Nanobody substitutions at the surface of a DUF7683 protein

The target is a DUF7683 domain-containing protein from the Rhizobium/Agrobacterium group, and the sequence used may be a single domain of it. Its site combines strands and loops, with exposed aromatic side chains lying among many acidic residues and a few basic ones. The binder is a 119-residue nanobody. All structures and binding outcomes here are computed predictions, not measurements.

Target sequence: MQKVERYIASFEKTGSRLLIKKVRIPGDDLEYLKTIFAVKDDDPCMYDYYDLTEDLAEKLIERYGFEFSFSEFDYALGAEAV

Starting nanobody: QVQLVESGGGLVQAGGTLKLSCAASGSILSFIFMAWYRQAPGKQRELVASISGDGNILYADSVKGRFTISKDNAENTLYLRMNSLKPEDTAVYYCKASLLRRGRRYDYWGQGTQVTVSS

Folding the sequences together gives this model.
Amino acid sequence: MQKVERYIASFEKTGSRLLIKKVRIPGDDLEYLKTIFAVKDDDPCMYDYYDLTEDLAEKLIERYGFEFSFSEFDYALGAEAV
Amino acid sequence: QVQLVESGGGLVQAGGTLKLSCAASGSILSFIFMAWYRQAPGKQRELVASISGDGNILYADSVKGRFTISKDNAENTLYLRMNSLKPEDTAVYYCKASLLRRGRRYDYWGQGTQVTVSS
């Protein structure tokens, strides 16, 4: 079975679209993430990127202690095999 | 405006092999995500395989070990090599690519290529 880690990816708001940082979500927390993101019908395992809004970020701060600066960066939830 | 064009579909016997291609109209280095999806008649579309901009690959359980996603940055092309094909792999296969520009995400889809696996 494929092991999957989840992360919050940071992207510069410039036209470069550079991925500059990934911060891992600890543990296998897919079921929690499904409760706060609108999971796409064609992606039940959440393998695509999911955009992070400021409202969602507040939930992630509360649960994981992440820091965000939406004036400087865009953020998305991503997945990768380990 | 990015255009994606799939090719390589067709009719194949069970156990056979096909290689799908998805040619992009521009550089694929700018995409944060590329993937193959498929949709069988009367069924919900499903993600088959994906590759992130930094090279991380994921497969649906139904195809893992049989399908291989890859990309060629010089040719701006995404591939799906499908081995050990089964009748349940019969579907229209779609290429998807995503990029992020000035804080906005853009998703692009190809028109699809038909794969038919006969017994």
């Amino acid at each position: 079975m494929q092991k999957v880690e989840r992360y919050i990816a940071s992207f510069e708001k410039t036209g470069s679209r550079l991925l500059i940082k990934k911060v891992r979500i600890p543990g296998d927390d897919l079921e929690y993430l499904k409760t706060i993101f609108a999971v796409k019908d064609d992606d039940p395992c959440m393998y695509d990127y999911y955009d992070l809004t400021e409202d969602l970020a507040e939930k992630l701060i509360e649960r994981y202690g992440f820091e965000f600066s939406f004036s400087e960066f865009d953020y998305a939830l991503g997945a990768e095999a380990v | 405006q990015v255009q994606l064009v799939e090719s390589g579909g067709g009719l194949v016997q069970a156990g056979g092999t096909l290689k799908l291609s998805c040619a992009a109209s521009g550089s694929i280095l700018s995409f944060i995500f590329m993937a193959w999806y498929r949709q069988a008649p009367g069924k919900q579309r499903e993600l088959v395989a994906s590759i992130s901009g930094d090279g991380n690959i994921l497969y649906a359980d139904s195809v893992k070990g049989r399908f291989t996603i890859s990309k060629d940055n010089a040719e701006n092309t995404l591939y799906l090599r499908m081995n050990s094909l089964k009748p349940e792999d019969t579907a229209v296969y779609y290429c998807k690519a995503s990029l992020l520009r000035r804080g906005r995400r853009y998703d692009y889809w190809g028109q699809g290529t038909q794969v038919t696996v006969s017994s």

Residues are numbered sequentially along each chain, not by an antibody scheme. Substitutions are always in the nanobody, and target residues are identified as such. Each variant is made from, and compared with, the incumbent, the best design up to that point.

1. The first variant is D54S+R105F. In CDR2, D54 rests against target L19 and forms a salt bridge with target K22. In CDR3, R105 pairs with target D48 and D51 and hydrogen-bonds to the backbone of target Y49. The change is predicted to be strongly deleterious, and the variant cannot be placed reliably on the target. Losing salt bridges in two loops at once may be responsible, though the effects cannot be separated.

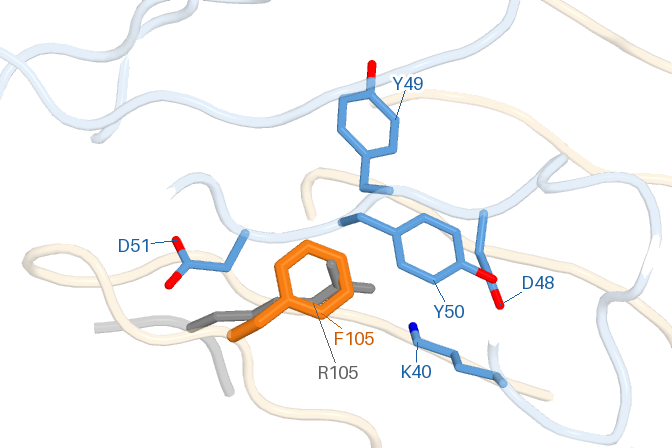
R105F is shown with target K40, D48, Y49, Y50 and D51, with the old side chain gray, the new one orange and the target blue. The close-ups each come from a single predicted structure, whose polar contacts are dashed; the text follows the consensus of the predictions, so the two can differ.

2. S30G+L100G removes two side chains. S30 in CDR1 only grazes target R17, while L100 in CDR3 lies against target F11. The pair is expected to hurt greatly, and no dependable binding arrangement emerges. Glycine offers nothing to cover the phenylalanine ring and makes loops more flexible, either of which could contribute.

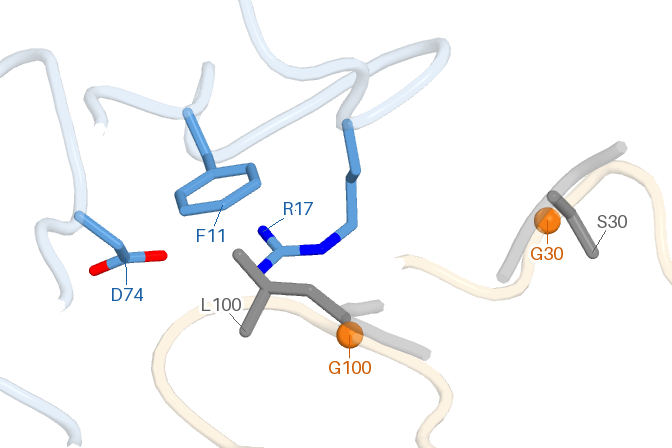
L100G and S30G are shown with target F11, R17 and D74.

3. L99M+R105M places two methionines in CDR3. L99 touches target R17, and R105 holds its salt bridges to target D48 and D51. The variant is predicted to be strongly beneficial and becomes the incumbent. M99 makes no lasting contact, whereas M105 lies along target Y49, Y50 and D51 and hydrogen-bonds to the last through its backbone. A flexible, uncharged chain may suit these tyrosines, and it removes a positive charge from beside target K40. A contribution from M99 cannot be excluded.

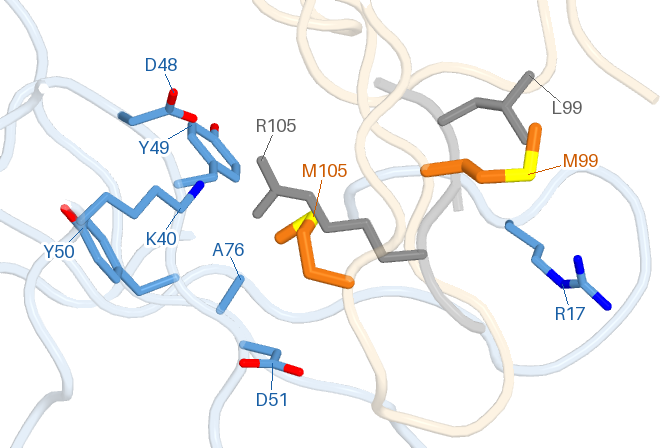
R105M and L99M are shown with target R17, K40, D48, Y49, Y50, D51 and A76.

4. In I57R+G103A, the CDR2 residue I57 just brushes target A81, and G103 in CDR3 makes a backbone hydrogen bond to target D74. This pair is expected to help, and both substitutions are carried forward. R57 stays peripheral and A103 keeps the bond. Nearby, the nanobody's R102 gains a backbone hydrogen bond to target D74, and L100 reaches target Y75. Alanine may steady the loop, although its effect is not isolated.

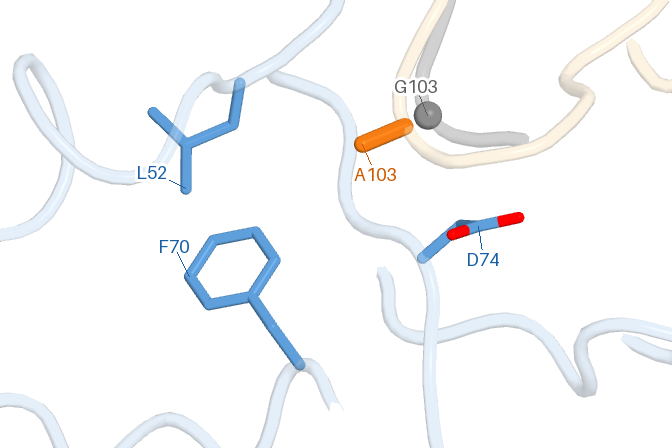
G103A is shown with target L52, F70 and D74.

5. S52L+L58Y enlarges two CDR2 residues. S52 has only marginal contact with target Y49, while L58 sits against target Y47, A79 and E80. The prediction is strongly deleterious, with no trustworthy complex. Leucine may crowd the space at 52, or the tyrosine hydroxyl may fit poorly at 58.

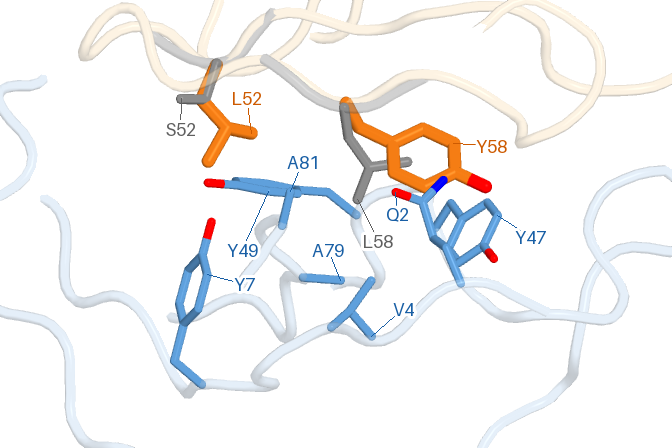
L58Y and S52L, overlaid on the earlier design's pose, are shown with target Q2, V4, Y7, Y47, Y49, A79 and A81.

6. Next comes I32L+R104Q. I32 in CDR1 contacts target F11 and Y49, and R104 lightly touches target D51. The variant is expected to hurt considerably. Both new residues keep the same partners, but L100 loses target Y75, and framework residue D61 loses a hydrogen bond to the backbone of target Q2. The contacts at the substituted positions do not explain so large an effect.

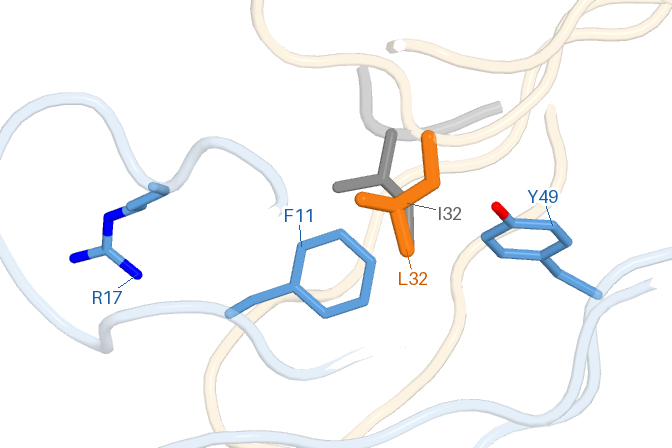
I32L is shown with target F11, R17 and Y49.

7. F33H+A103L alters F33 in CDR1, which lies against target D48 and Y49, and A103, whose backbone binds target D74. Together they are predicted to be highly deleterious. Yet H33 adds a hydrogen bond to target D48, and L103 keeps its backbone bond while reaching target F70. The nanobody's D61, meanwhile, parts from target Q2. Added contacts need not mean a better fit: burying a polar histidine or accommodating a larger residue at 103 may cost more than it returns.

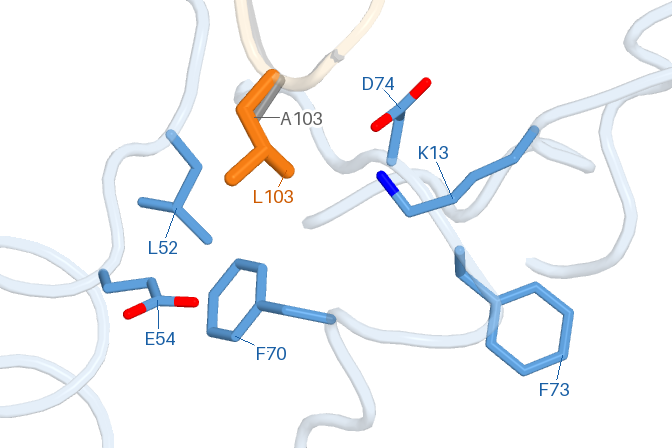
A103L is shown with target K13, L52, E54, F70, F73 and D74.

8. A103G+M105R restores two starting residues. A103 bonds to target D74, and M105 covers target Y49, Y50 and D51. The reversion is expected to hurt badly. G103 keeps the backbone bond, and R105 regains a salt bridge to target D48, but it leaves target Y50 and again sits near target K40. F33 also loses target Y49, and D61 loses target Q2. Since M99 and R57 are still present, the result suggests that A103, M105 or both matter to the earlier gains.

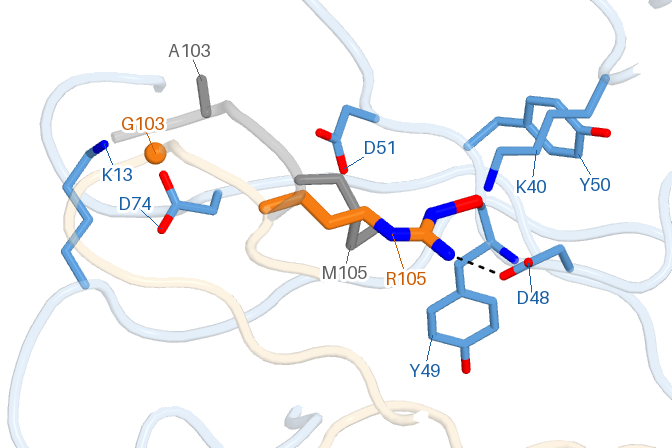
M105R and A103G are shown with target K13, K40, D48, Y49, Y50, D51 and D74.

9. D54S+L58I changes the residue paired with target K22 and the leucine lying against target Y47, A79 and E80. A large deleterious effect is predicted. I58 keeps the same neighbors, whereas S54 gives up the salt bridge and merely skims target E80. The missing charge pair is a plausible cause, though isoleucine's different branching could also matter.

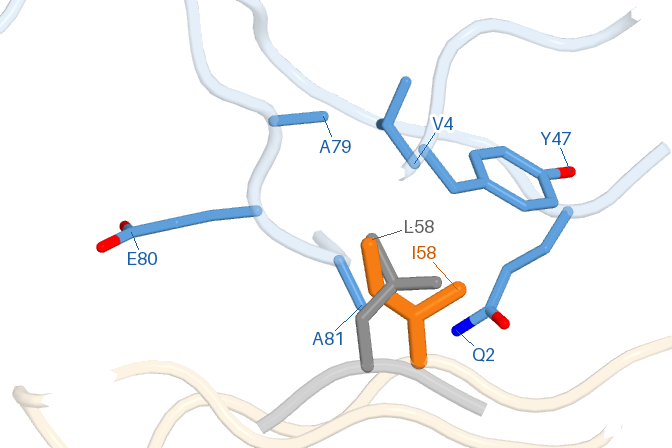
L58I is shown with target Q2, V4, Y47, A79, E80 and A81.

10. S52Q+L58T returns to the serine at the edge of target Y49 and the leucine beside target Y47. It is expected to hurt severely, and its position on the target is unresolved. Threonine offers less nonpolar surface than leucine, and glutamine may need more room than position 52 affords.

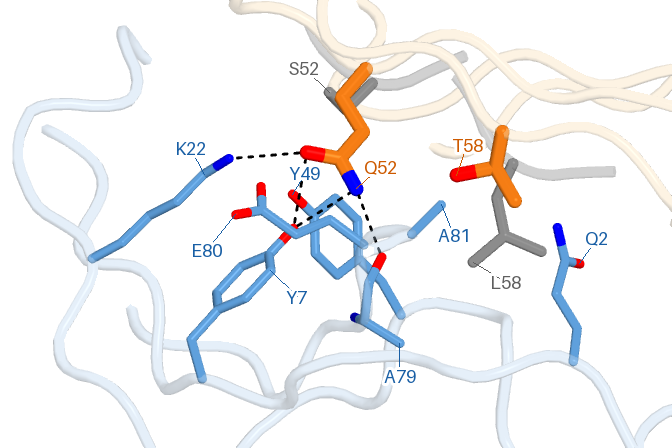
L58T and S52Q are shown with target Q2, Y7, K22, Y49, A79, E80 and A81.

11. In D54I+L100N, the outgoing aspartate pairs with target K22, and the outgoing leucine touches target F11, D74 and Y75. This combination is predicted to be very deleterious and yields no reliable complex. The likely difficulty is mismatched chemistry at both sites, with a hydrocarbon facing lysine and an amide facing aromatic rings.

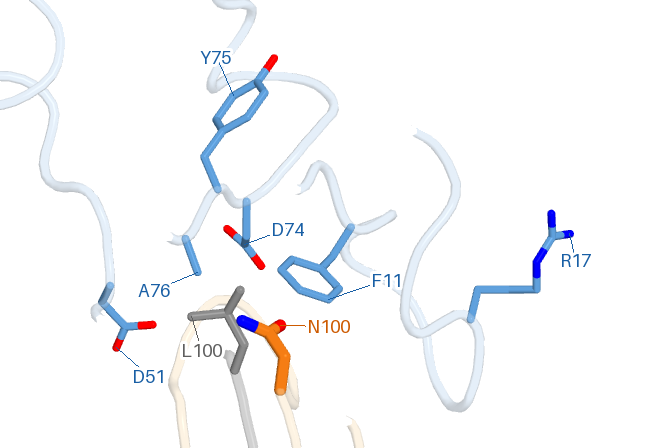
L100N is shown with target F11, R17, D51, D74, Y75 and A76.

12. I32F+A103E replaces the isoleucine against target F11 and Y49 and the alanine bonded to target D74. The pair is expected to hurt substantially. Both positions retain those contacts, but D61 comes away from target Q2. The larger ring may shift the nanobody, or glutamate may be unwelcome near an aspartate; the contacts do not settle which.

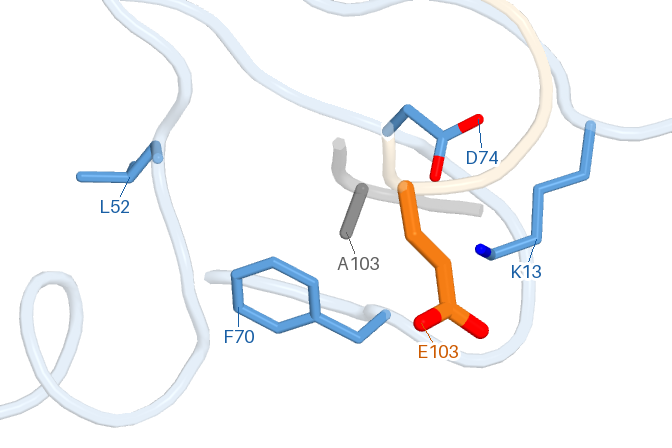
A103E is shown with target K13, L52, F70 and D74.

13. L29A+L58F+L100I spans all three CDRs. L29 has no persistent contact, L58 meets target Y47, A79 and E80, and L100 meets target F11, D74 and Y75. The variant is predicted to be beneficial and becomes the incumbent. A29 grazes target S16. F58 keeps target Y47 and trades the other partners for target Q2 and V4, while D61 rearranges its hydrogen bonds to that glutamine. I100 leaves target Y75 but keeps the rest and adds a backbone hydrogen bond to target R17. Better-fitting nonpolar shapes may explain the gain, which belongs to the three substitutions jointly.

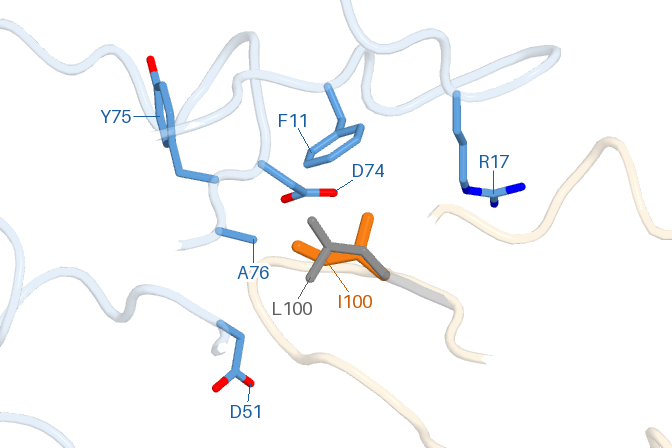
L100I is shown with target F11, R17, D51, D74, Y75 and A76.

14. F58Y+R101D adds a hydroxyl to the ring lying against target Q2, V4 and Y47, and reverses the charge of R101, which sits near target R17. The variant is expected to hurt. D101 does form a salt bridge with target R17, and Y58 hydrogen-bonds to target Q2. However, Y58 loses target V4, and D61 loses a hydrogen bond to target Q2. The new polar contacts apparently fail to compensate, perhaps because the hydroxyl displaces the ring.

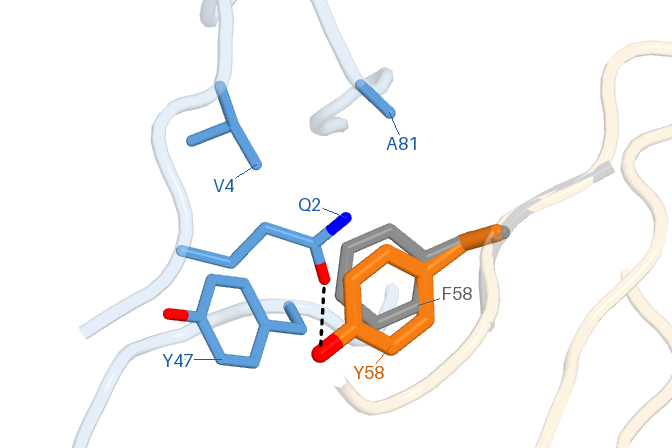
F58Y is shown with target Q2, V4, Y47 and A81.

15. F58I+M105R exchanges that same ring and the methionine along target Y49, Y50 and D51. It is predicted to be strongly deleterious, with no credible placement. Isoleucine may not span the surface that phenylalanine covers, and arginine may again suit position 105 poorly, as suspected in variant 8.

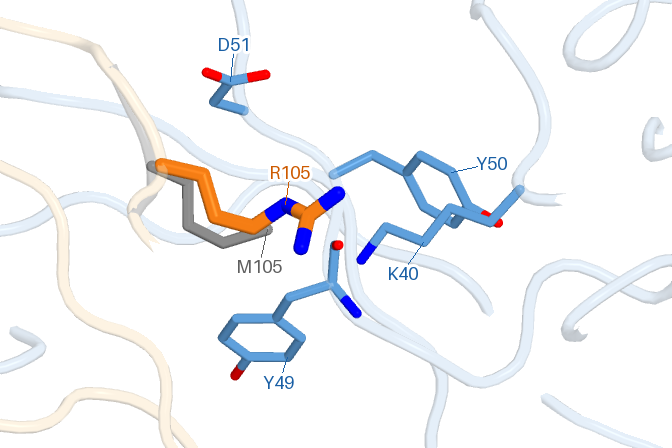
M105R, overlaid on the earlier design's pose, is shown with target K40, Y49, Y50 and D51.

16. In N56Y+F58G+R102K, N56 rests against target E80, F58 covers target Q2, V4 and Y47, and R102 is in faint contact with target K13 and D74. The set is expected to hurt greatly, and the binding arrangement becomes uncertain. Removing the side chain at 58 is a likely cause, but the other substitutions may contribute.

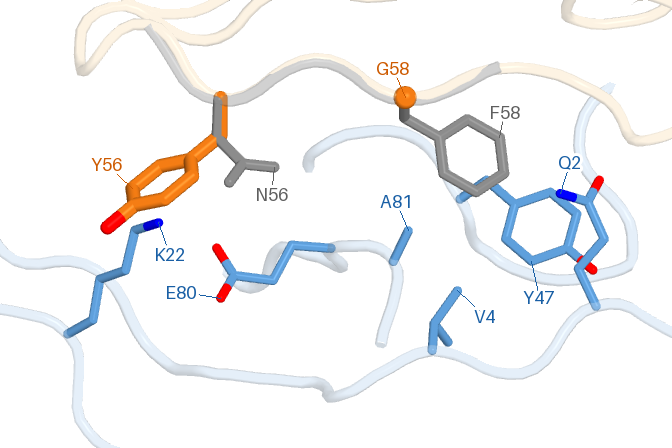
F58G and N56Y, overlaid on the earlier design's pose, are shown with target Q2, V4, K22, Y47, E80 and A81.

17. S52N+A103P+M105K alters the serine bordering target Y49, the alanine now touching target F70 and bonded to target D74, and the methionine beside target Y50. The predicted effect is severely deleterious, leaving no well-defined complex. Proline lacks the amide hydrogen that a backbone bond may require, lysine returns positive charge to the vicinity of target K40, and asparagine enlarges position 52. Any of these could be responsible.

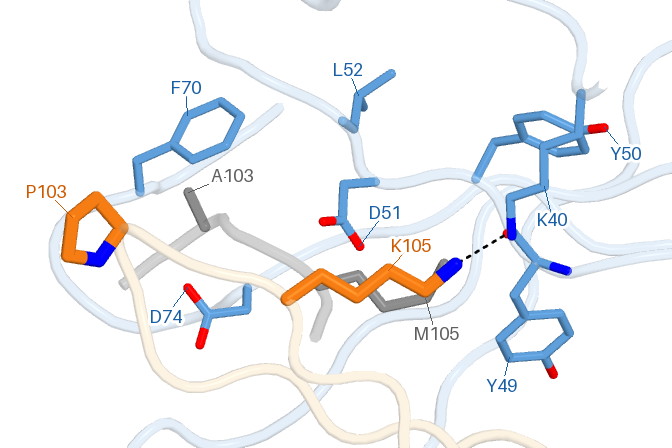
M105K and A103P are shown with target K40, Y49, Y50, D51, L52, F70 and D74.

18. D54L+Y59K changes two CDR2 residues. D54 touches target L19 and pairs with target K22, though it also lies near the like charge of target E80. Y59 makes a backbone hydrogen bond to target Q2. The pair is expected to hurt markedly, and the variant cannot be positioned with confidence. Every replacement of D54 has come in a much poorer variant, which suggests that its salt bridge matters, although none was tested alone.

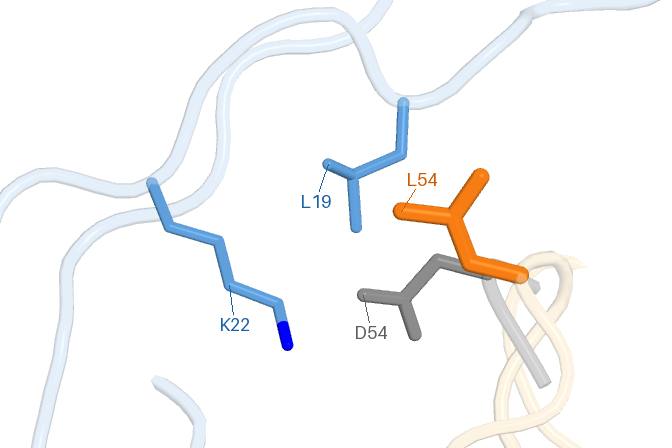
D54L, overlaid on the earlier design's pose, is shown with target L19 and K22.

The best design overall is variant 13, which carries L29A+I57R+L58F+L99M+L100I+G103A+R105M relative to the start. Its interface is modelled with confidence, and it is predicted to bind far better than the starting nanobody.

Final nanobody: QVQLVESGGGLVQAGGTLKLSCAASGSIASFIFMAWYRQAPGKQRELVASISGDGNRFYADSVKGRFTISKDNAENTLYLRMNSLKPEDTAVYYCKASMIRRARMYDYWGQGTQVTVSS

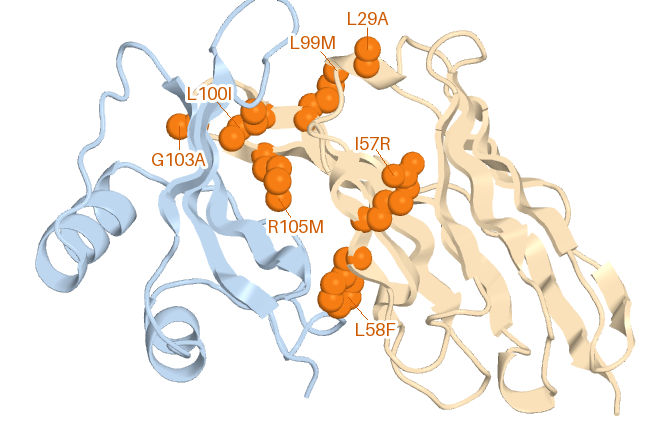
The whole final complex is shown with the target pale blue, the nanobody pale orange and the side chains that differ from the start as orange spheres.

Because substitutions were always combined, preferences at single positions remain inferences. The predictions favor nonpolar side chains over the target's aromatic residues: I32 and F33 against target Y49, leucine or isoleucine at 100 against target F11, phenylalanine at 58 against target V4 and Y47, and methionine at 105 along target Y49 and Y50. They also favor small residues at 52 and 103, with the backbone of A103 bonded to target D74, and aspartate at 54 opposite target K22.

The framework completes the modelled interface, with Y37 bonded to target D48, R45 paired with target D42 and D61 holding target Q2. In CDR3, K96 pairs with target D48 and D107 with target K40. The predictions argue against removing the charge at 54, enlarging 52 or 103, reshaping 32, and putting polar residues or glycine at 58 or 100. Despite the acidic surroundings, they also disfavor a positive charge at 105, where an uncharged, flexible chain appears to fit best.